Interviewer: This site is a largely helical surface where aromatic and aliphatic side chains lie among charged ones, so a binder must cover greasy patches without stranding a charge away from water. The target is bacterial polyribonucleotide nucleotidyltransferase, possibly just one domain of it, and the binder is a nanobody.

The target sequence is: MKPTKEVLSFTVILLAVHGDVNAINEILKHFEHYTIRLSQKTLFDEYGNPYIHVEEETKRMLETKLITAILKFDLS

The starting nanobody is: QLQLVESGGGLVQAGGSMRLSCAASGTSDIVTTGWHRQAPGKQRELVAKIMLDLIFYDDSVKGRFTISRDNTKNTVYLQMNSLKVEDTAVYYCAAIDILDLDVEYWGQGTQVTVSS

In silico complex, binder last:
């Protein structure tokens, strides 16, 4: 069977609505590049060199908002 | 603030095609963009919406309309084919920022008129 991991099924979304942890994690993994990108910020080391840091608190907040957005999309 | 501008509307004969554009400007982490329409004497109805790689179409337009997104232009399109007189309406785009899911931003609308 050809892999289709880039497409979320309606069943996975419904399971996530009902609190299925595996379904929630599948959704978050599917869109992880999106939440990581939005939670990145540039920090500077002691020498003034820039580096990219993923703010975990922001990433968790965005994950919650993403699940909420998916639920609103499917229900409306 | 997120601002949306629709364009591409006008007069077209039944059976024809038309493409609407919804250009977004300002601060935008847009998660959802949708097209709605309001025909004379009717309530506004959702036509199509897109969120990341998820797409929805109303049954009345399925197979005839296509929603798509060009992230390089921050623009969402509605390609309308096989147009019917019943598609005559003011078309509005609406968008939601991921950071404020309870607020929906709306454009001013563009008139689409399908003549028989």
């Amino acid at each position: 069977m050809k892999p289709t991991k880039e497409v979320l099924s309606f069943t996975v979304i419904l399971l996530a609505v009902h609190g299925d942890v595996n379904a929630i994690n599948e959704i978050l993994k599917h869109f992880e590049h999106y939440t990581i990108r939005l939670s990145q910020k540039t920090l500077f080391d002691e020498y003034g060199n820039p580096y990219i840091h993923v703010e975990e608190e922001t990433k968790r907040m965005l994950e919650t908002k993403l699940i909420t957005a998916i639920l609103k999309f499917d229900l409306s | 603030q997120l601002q949306l501008v629709e364009s591409g509307g006008g007069l077209v004969q039944a059976g024809g095609s038309m493409r609407l554009s919804c250009a977004a400007s300002g601060t935008s982490d847009i998660v959802t963009t949708g097209w709605h329409r309001q025909a004379p004497g009717k309530q506004r109805e959702l036509v199509a919406k897109i969120m990341l790689d998820l797409i929805f179409y109303d049954d009345s337009v399925k197979g005839r309309f296509t929603i798509s997104r060009d992230n390089t232009k921050n623009t969402v399109y509605l390609q309308m084919n096989s147009l019917k007189v019943e598609d005559t309406a003011v078309y509005y785009c609406a968008a939601i920022d991921i950071l404020d899911l309870d607020v929906e931003y709306w454009g001013q609308g563009t008139q689409v008129t399908v003549s028989s």

Numbering runs sequentially along each chain, with no antibody scheme. What does the interface look like?

Designer: Every structure and outcome here is a computed prediction, not a measurement. The binder's CDR2 lies against the target's F31, Y34 and F73, while CDR3 follows the target helix from L62 to K72, and CDR1 touches target A69. Each trial mutates the parent, meaning the best binder so far, and is judged against it.

Interviewer: Does L99W, in CDR3, leave binding unchanged?

Designer: No, predicted binding goes up, and this becomes the parent. The leucine only grazes the target's M61, L62 and K65, whereas tryptophan rests against T58, M61 and L62. The broad ring probably covers surface that leucine can hardly reach. Next door, binder I98 trades target Y34 for K65.

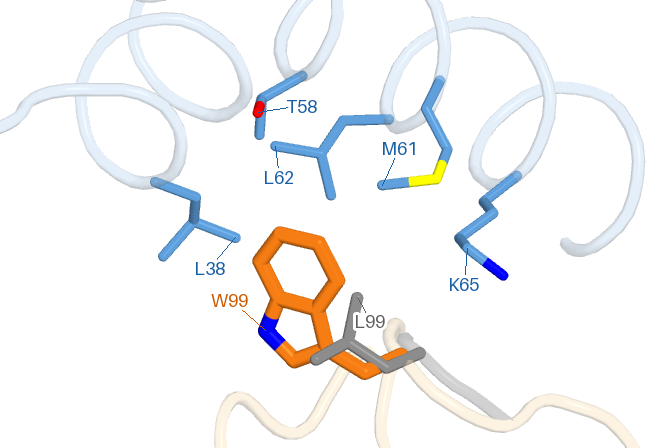
L99W, with the old side chain gray, the new one orange, and target L38, T58, M61, L62 and K65 blue. These views use one predicted model apiece and draw its polar contacts as dashes; a bond that most other predictions lack is treated as absent in the text.

Interviewer: If we swap in I55L, in CDR2, does the binder hold on any differently?

Designer: Not really; the modelled hold is about the same, so the parent stays. Either isomer merely brushes target F73, which suggests little depends on its shape. Binder K49 loses its hydrogen bond to the target's F73 backbone at no evident cost.

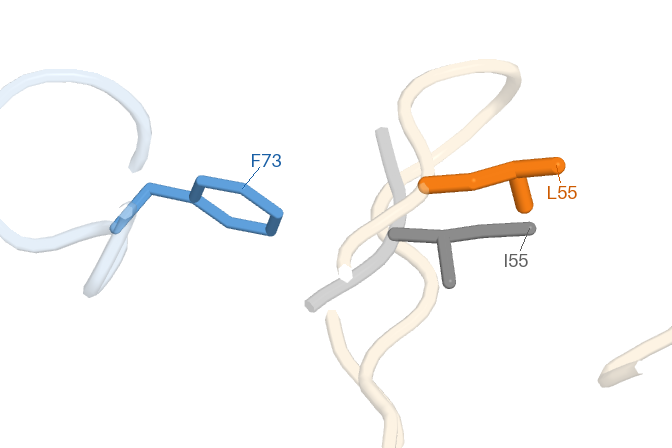
I55L beside target F73.

Interviewer: Is binding impaired by V31I, in CDR1?

Designer: No, it's predicted to be preserved, and we keep valine. The larger side chain moves from target A69 to Y34. Binder I98 regains target Y34 while binder W99 lets go of target T58, so gains and losses may cancel.

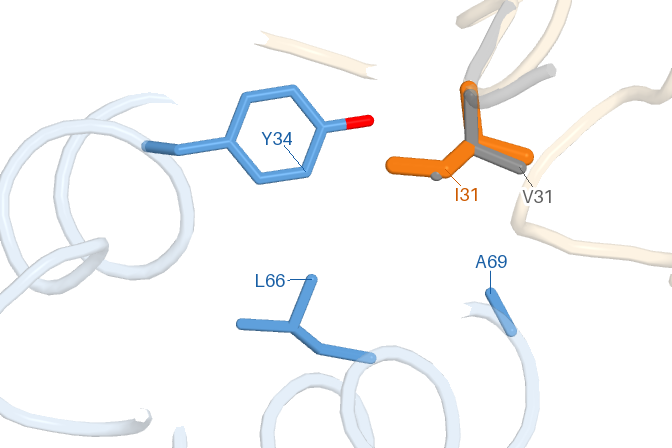
V31I among target Y34, L66 and A69.

Interviewer: Do D29S in CDR1 and M51L in CDR2 leave binding unchanged?

Designer: No, computed binding rises, and both join the parent. Serine keeps the aspartate's contact with target L38 and adds a backbone hydrogen bond to Y34. Leucine covers the same target A69, I70 and F73 as methionine, with less flexibility. Elsewhere, binder S28 gains a backbone hydrogen bond to target R37, and binder T32 and I98 meet target F73 and Y34 respectively. CDR1 seems better seated, but neither mutation can take the credit alone.

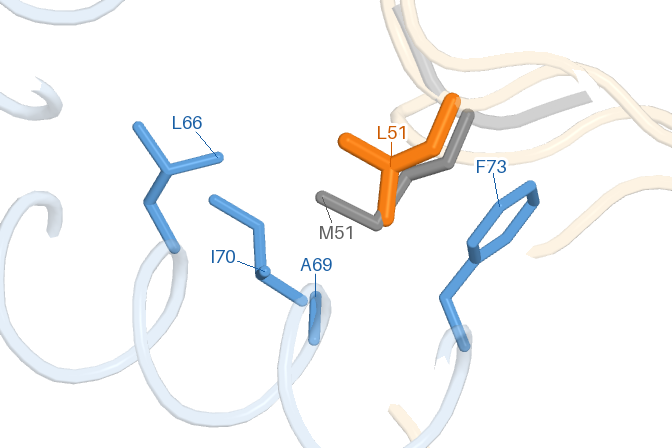
M51L among target L66, A69, I70 and F73.

Interviewer: With I30V in CDR1 and L51I in CDR2, is the hold any different?

Designer: Yes, the binder is predicted to lose hold. Position 30 gives up its backbone hydrogen bond to target Y34, and position 51 keeps target F73 but leaves A69 and I70. Binder T32 also comes off target F73. Isoleucine branches closer to the backbone than leucine and may fit this patch poorly, though either mutation could be responsible.

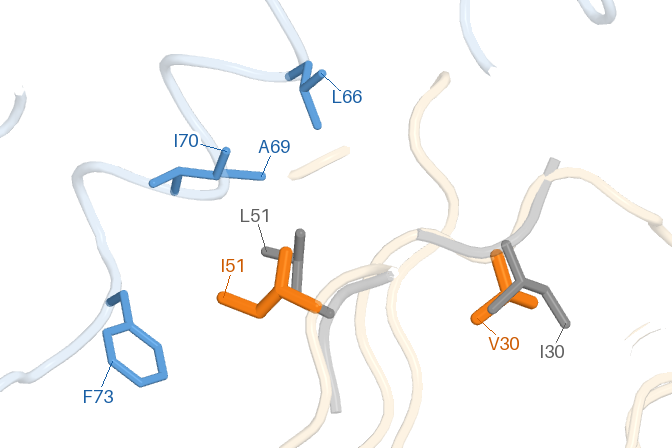
L51I and I30V, with target L66, A69, I70 and F73.

Interviewer: Is binding impaired by I50L in CDR2 together with L101N in CDR3?

Designer: Yes, severely, in the prediction. Position 50 hardly reaches target F73 either way. Binder L101, however, lies across target K65, T68 and A69 and makes a backbone hydrogen bond to K72, and asparagine retains only K65. Lost hydrophobic cover on that helix is the likelier cause, although this trial doesn't isolate it.

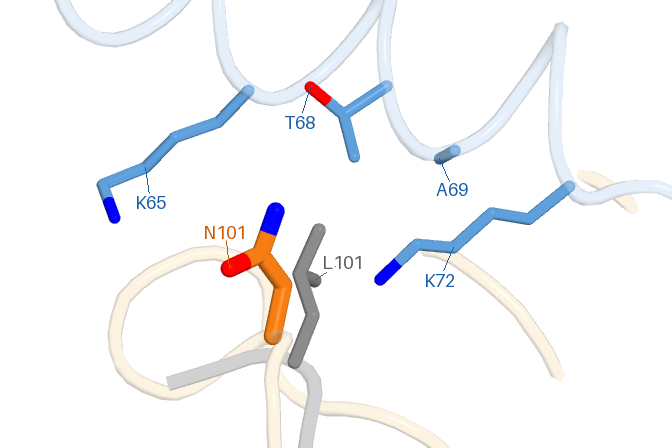
L101N beside target K65, T68, A69 and K72.

Interviewer: Does I98Q, in CDR3, leave binding as it is?

Designer: No, predicted binding falls sharply. The isoleucine nestles among target Y34, L62, K65 and L66. The glutamine variant can't be placed reliably, so its contacts are unknown. My inference is that an amide would shed water there without finding enough hydrogen-bond partners.

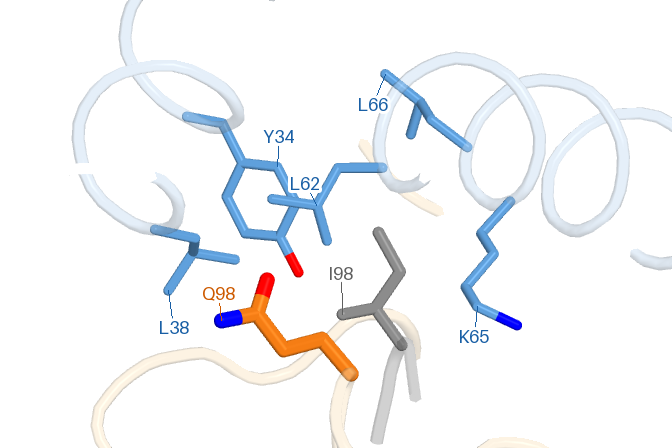
I98Q laid onto the parent's pose, with target Y34, L38, L62, K65 and L66.

Interviewer: If we swap in L52P in CDR2 and W99F in CDR3, does the grip change?

Designer: Yes, the modelled grip is far weaker. Proline keeps target F31 but loses Y34, and phenylalanine covers target M61 and L62 where the parent's tryptophan spans T58, L62 and K65. Backbone hydrogen bonds to target R37 and K72 also go. Proline may distort its loop, and the smaller ring covers less, but their costs can't be separated here.

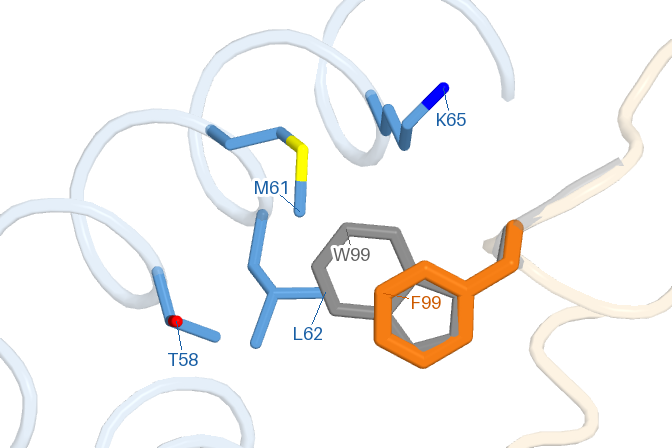
W99F against target T58, M61, L62 and K65.

Interviewer: Does V31G, in CDR1, impair binding?

Designer: Yes, it's predicted to. The parent's valine touches target Y34 and A69, while glycine scarcely reaches Y34. Binder S28 and S29 also lose their backbone hydrogen bonds to target R37 and Y34. Removing the side chain plausibly both leaves a gap and loosens the loop.

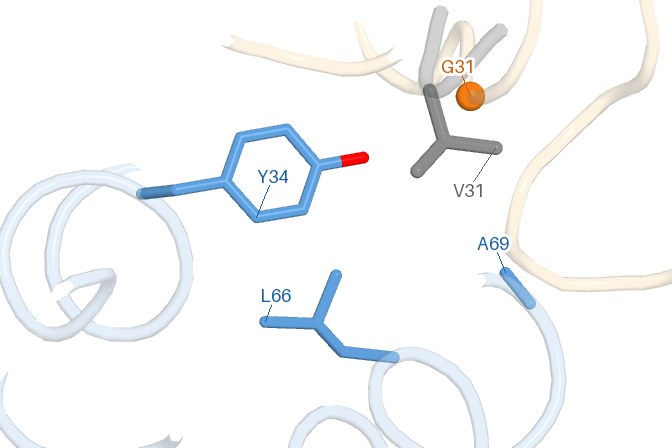
V31G near target Y34, L66 and A69.

Interviewer: Does L54I, in CDR2, leave binding unchanged?

Designer: Yes, essentially unchanged in the model, so leucine stays. Both isomers contact target I13 and F73, and isoleucine exchanges I70 for L8 and F31. This hydrophobic patch appears to accept either aliphatic shape.

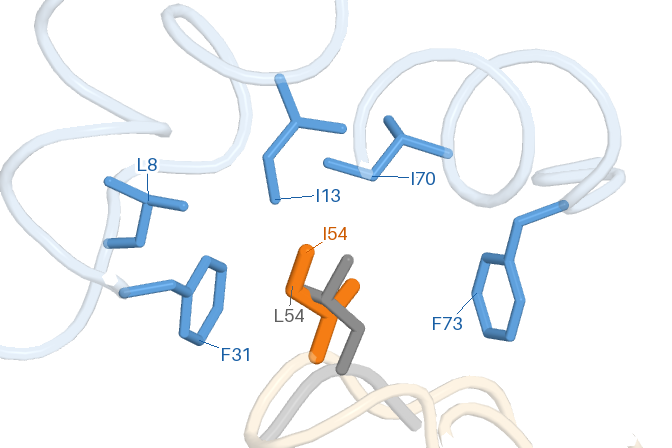
L54I among target L8, I13, F31, I70 and F73.

Interviewer: With S28H in CDR1 and D53I in CDR2, does the binder hold on differently?

Designer: Yes, its predicted hold weakens. Histidine finds no lasting contact where serine hydrogen-bonds to target R37. Isoleucine reaches target L8, I13 and F31 but forfeits the aspartate's hydrogen bond to H30. The added greasy contact apparently doesn't repay the polar links lost at the two positions.

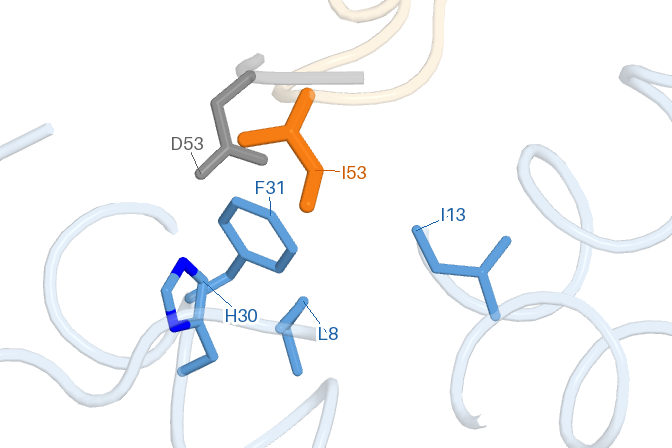
D53I near target L8, I13, H30 and F31.

Interviewer: Is binding impaired by S28I paired with W99F?

Designer: Yes, computed binding is greatly impaired. Isoleucine leans on target R37 and L38, but the serine's hydrogen bonds to R37 are gone. Phenylalanine again sits on target M61 and L62, without T58 or K65. The arginine may need a polar partner, though the smaller ring could share the blame.

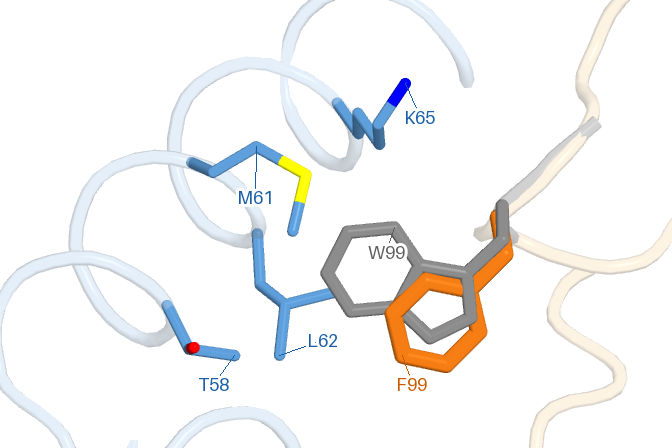
W99F beside target T58, M61, L62 and K65.

Interviewer: Does K49W, in CDR2, leave binding where it is?

Designer: No, it drops steeply in the prediction. Lysine lies against target F73 and hydrogen-bonds to that residue's backbone and to S76, at the end of the target chain. No trustworthy arrangement emerges for the tryptophan variant. A rigid, bulky ring presumably can't replace a slender chain with a charged tip.

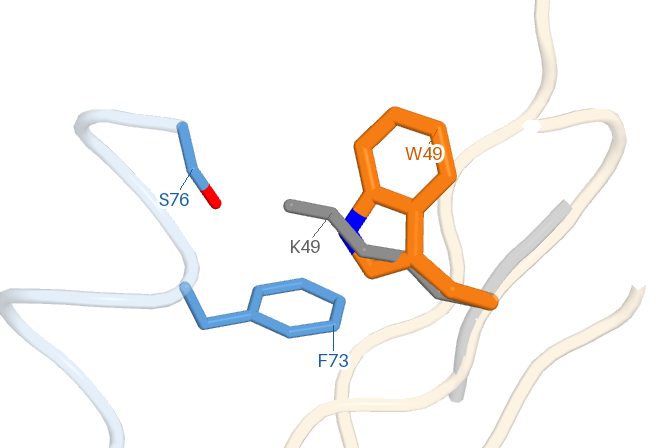
K49W laid onto the parent's pose, with target F73 and S76.

Interviewer: If we bring in L54F in CDR2 and I98L in CDR3, is the hold different?

Designer: Yes, it's expected to be much weaker. Phenylalanine keeps target I13 but shifts from I70 and F73 to L8 and I27. Binder S28 loses its backbone hydrogen bond to target R37, and binder T32 and K49 each lose a link to target F73. Leucine at 98 keeps all the isoleucine's partners, so suspicion falls on the ring, but the same partners needn't mean an equally good fit.

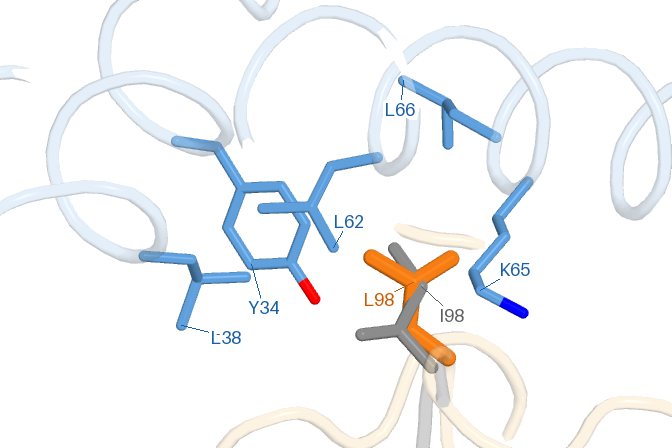
I98L among target Y34, L38, L62, K65 and L66.

Interviewer: Is binding impaired by S28D paired with W99F?

Designer: No, predicted binding is preserved, and the parent stays. Aspartate keeps the backbone hydrogen bond to target R37 and forms a salt bridge with it, while phenylalanine covers target M61 and L62 as before. This variant differs from the S28I and W99F pair only at position 28, so aspartate clearly suits that spot better than isoleucine. Whether the smaller ring is harmless or offset by the salt bridge remains open.

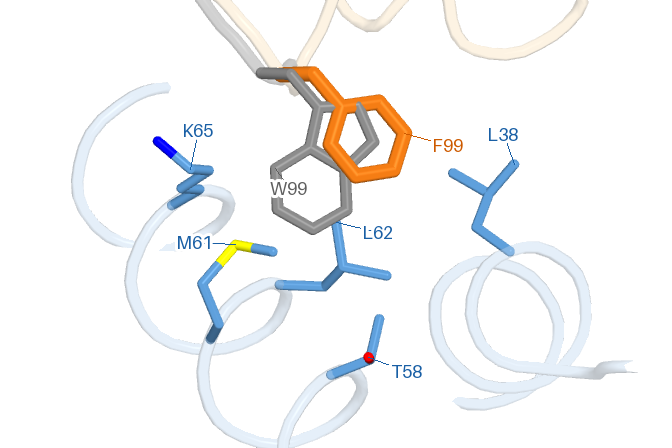
W99F with target L38, T58, M61, L62 and K65.

Interviewer: Do L101Y and D102Y, both in CDR3, leave binding unchanged?

Designer: No, modelled binding goes down. Tyrosine at 101 keeps only target T68, losing K65, A69 and the backbone hydrogen bond to K72. Tyrosine at 102 just skims target K72, where aspartate makes a salt bridge. Poorer fit and lost charge pairing could both contribute.

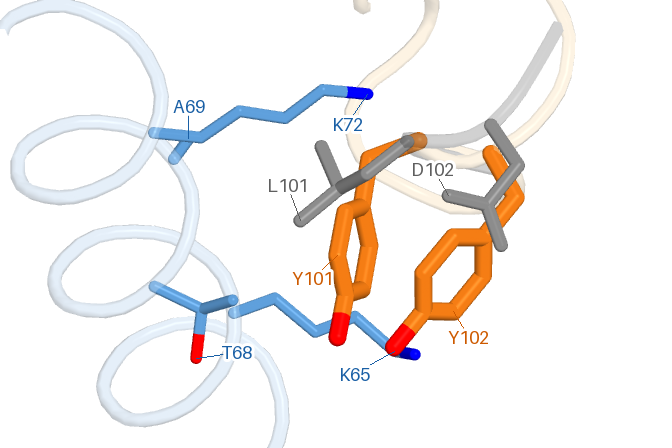
L101Y and D102Y beside target K65, T68, A69 and K72.

Interviewer: If we swap in L54W, in CDR2, does the binder hold on any differently?

Designer: Yes, it loses hold in the prediction. Tryptophan keeps target I13 and I70 and adds L8, I27 and F31, but leaves F73. Binder K49 loses its bond to the target's F73 backbone, and binder L51 slips off target A69. As with phenylalanine here, bulk may push CDR2 out of place, even while touching more of the target.

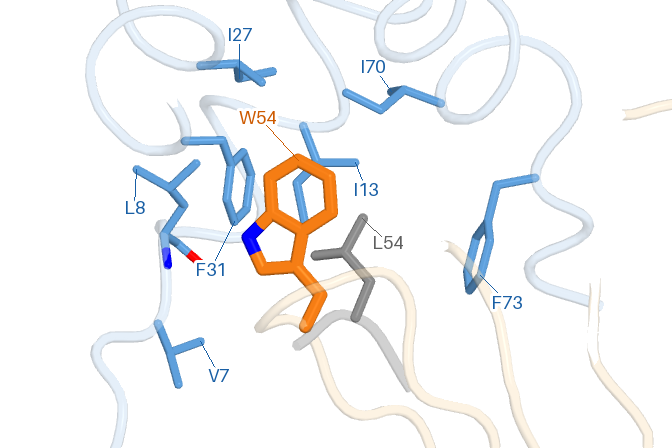
L54W among target L8, I13, I27, F31, I70 and F73.

Interviewer: Is binding impaired by S29T, in CDR1?

Designer: No, it's computed to be about the same, and we keep serine. Threonine still touches target L38, but backbone hydrogen bonds to target Y34, R37 and K72 disappear from the interface. The contacts don't explain why that costs so little.

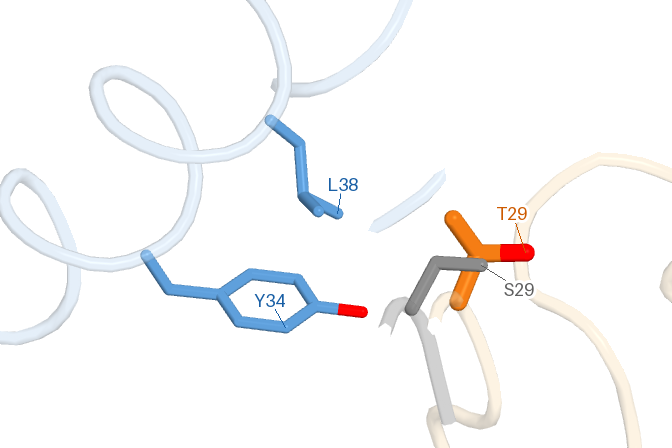
S29T beside target Y34 and L38.

Interviewer: Do S28D in CDR1 and F56K in CDR2 leave binding unchanged?

Designer: No, predicted binding goes up, and both are carried forward. Aspartate again makes a salt bridge with target R37. Lysine preserves the phenylalanine's contact with target F73 and adds a salt bridge with D74 and a hydrogen bond to its backbone. Each new charge meets an opposite one, which probably helps, though neither mutation is tested alone.

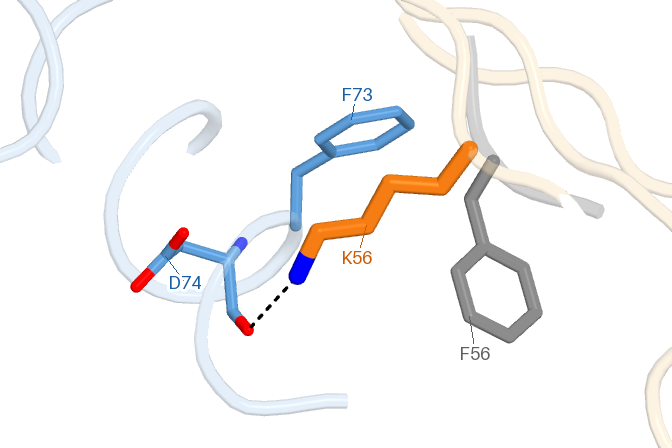
F56K beside target F73 and D74.

Interviewer: Which design comes out best overall?

Designer: The one carrying S28D, D29S, M51L, F56K and L99W. Its predicted binding is far better than the start's, with moderate confidence in the modelled interface.

Its sequence is: QLQLVESGGGLVQAGGSMRLSCAASGTDSIVTTGWHRQAPGKQRELVAKILLDLIKYDDSVKGRFTISRDNTKNTVYLQMNSLKVEDTAVYYCAAIDIWDLDVEYWGQGTQVTVSS

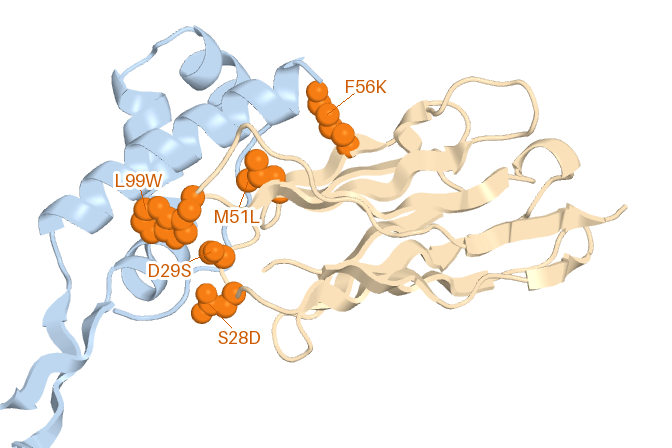
The final complex, with the target pale blue, the binder pale orange, and side chains that differ from the start as orange spheres.

Interviewer: So what does this target want from a binder?

Designer: The predictions favor a closely fitted hydrophobic centre. In CDR3, that means isoleucine at 98, tryptophan at 99 and leucine at 101, along the target helix from T58 to A69. In CDR2, it means leucines at 51 and 52 and leucine or isoleucine at 54, around target F31, Y34, I70 and F73. Binder position 31 does best with valine or isoleucine.

Around that centre, they favor matched polar partners: binder D28 for target R37, binder D53 for target H30, and binder K49 and K56 for the target's end, from F73 to S76. Serine or threonine serves at binder position 29. Several of these preferences rest on paired mutations and are less certain.

They disfavor amides at binder positions 98 and 101, glycine at 31, bulky rings at 49 and 54, and greasy replacements for the polar residues at 28 and 53. Extra size appears useful where a side chain falls short of the target, and costly where it displaces neighbors that already fit.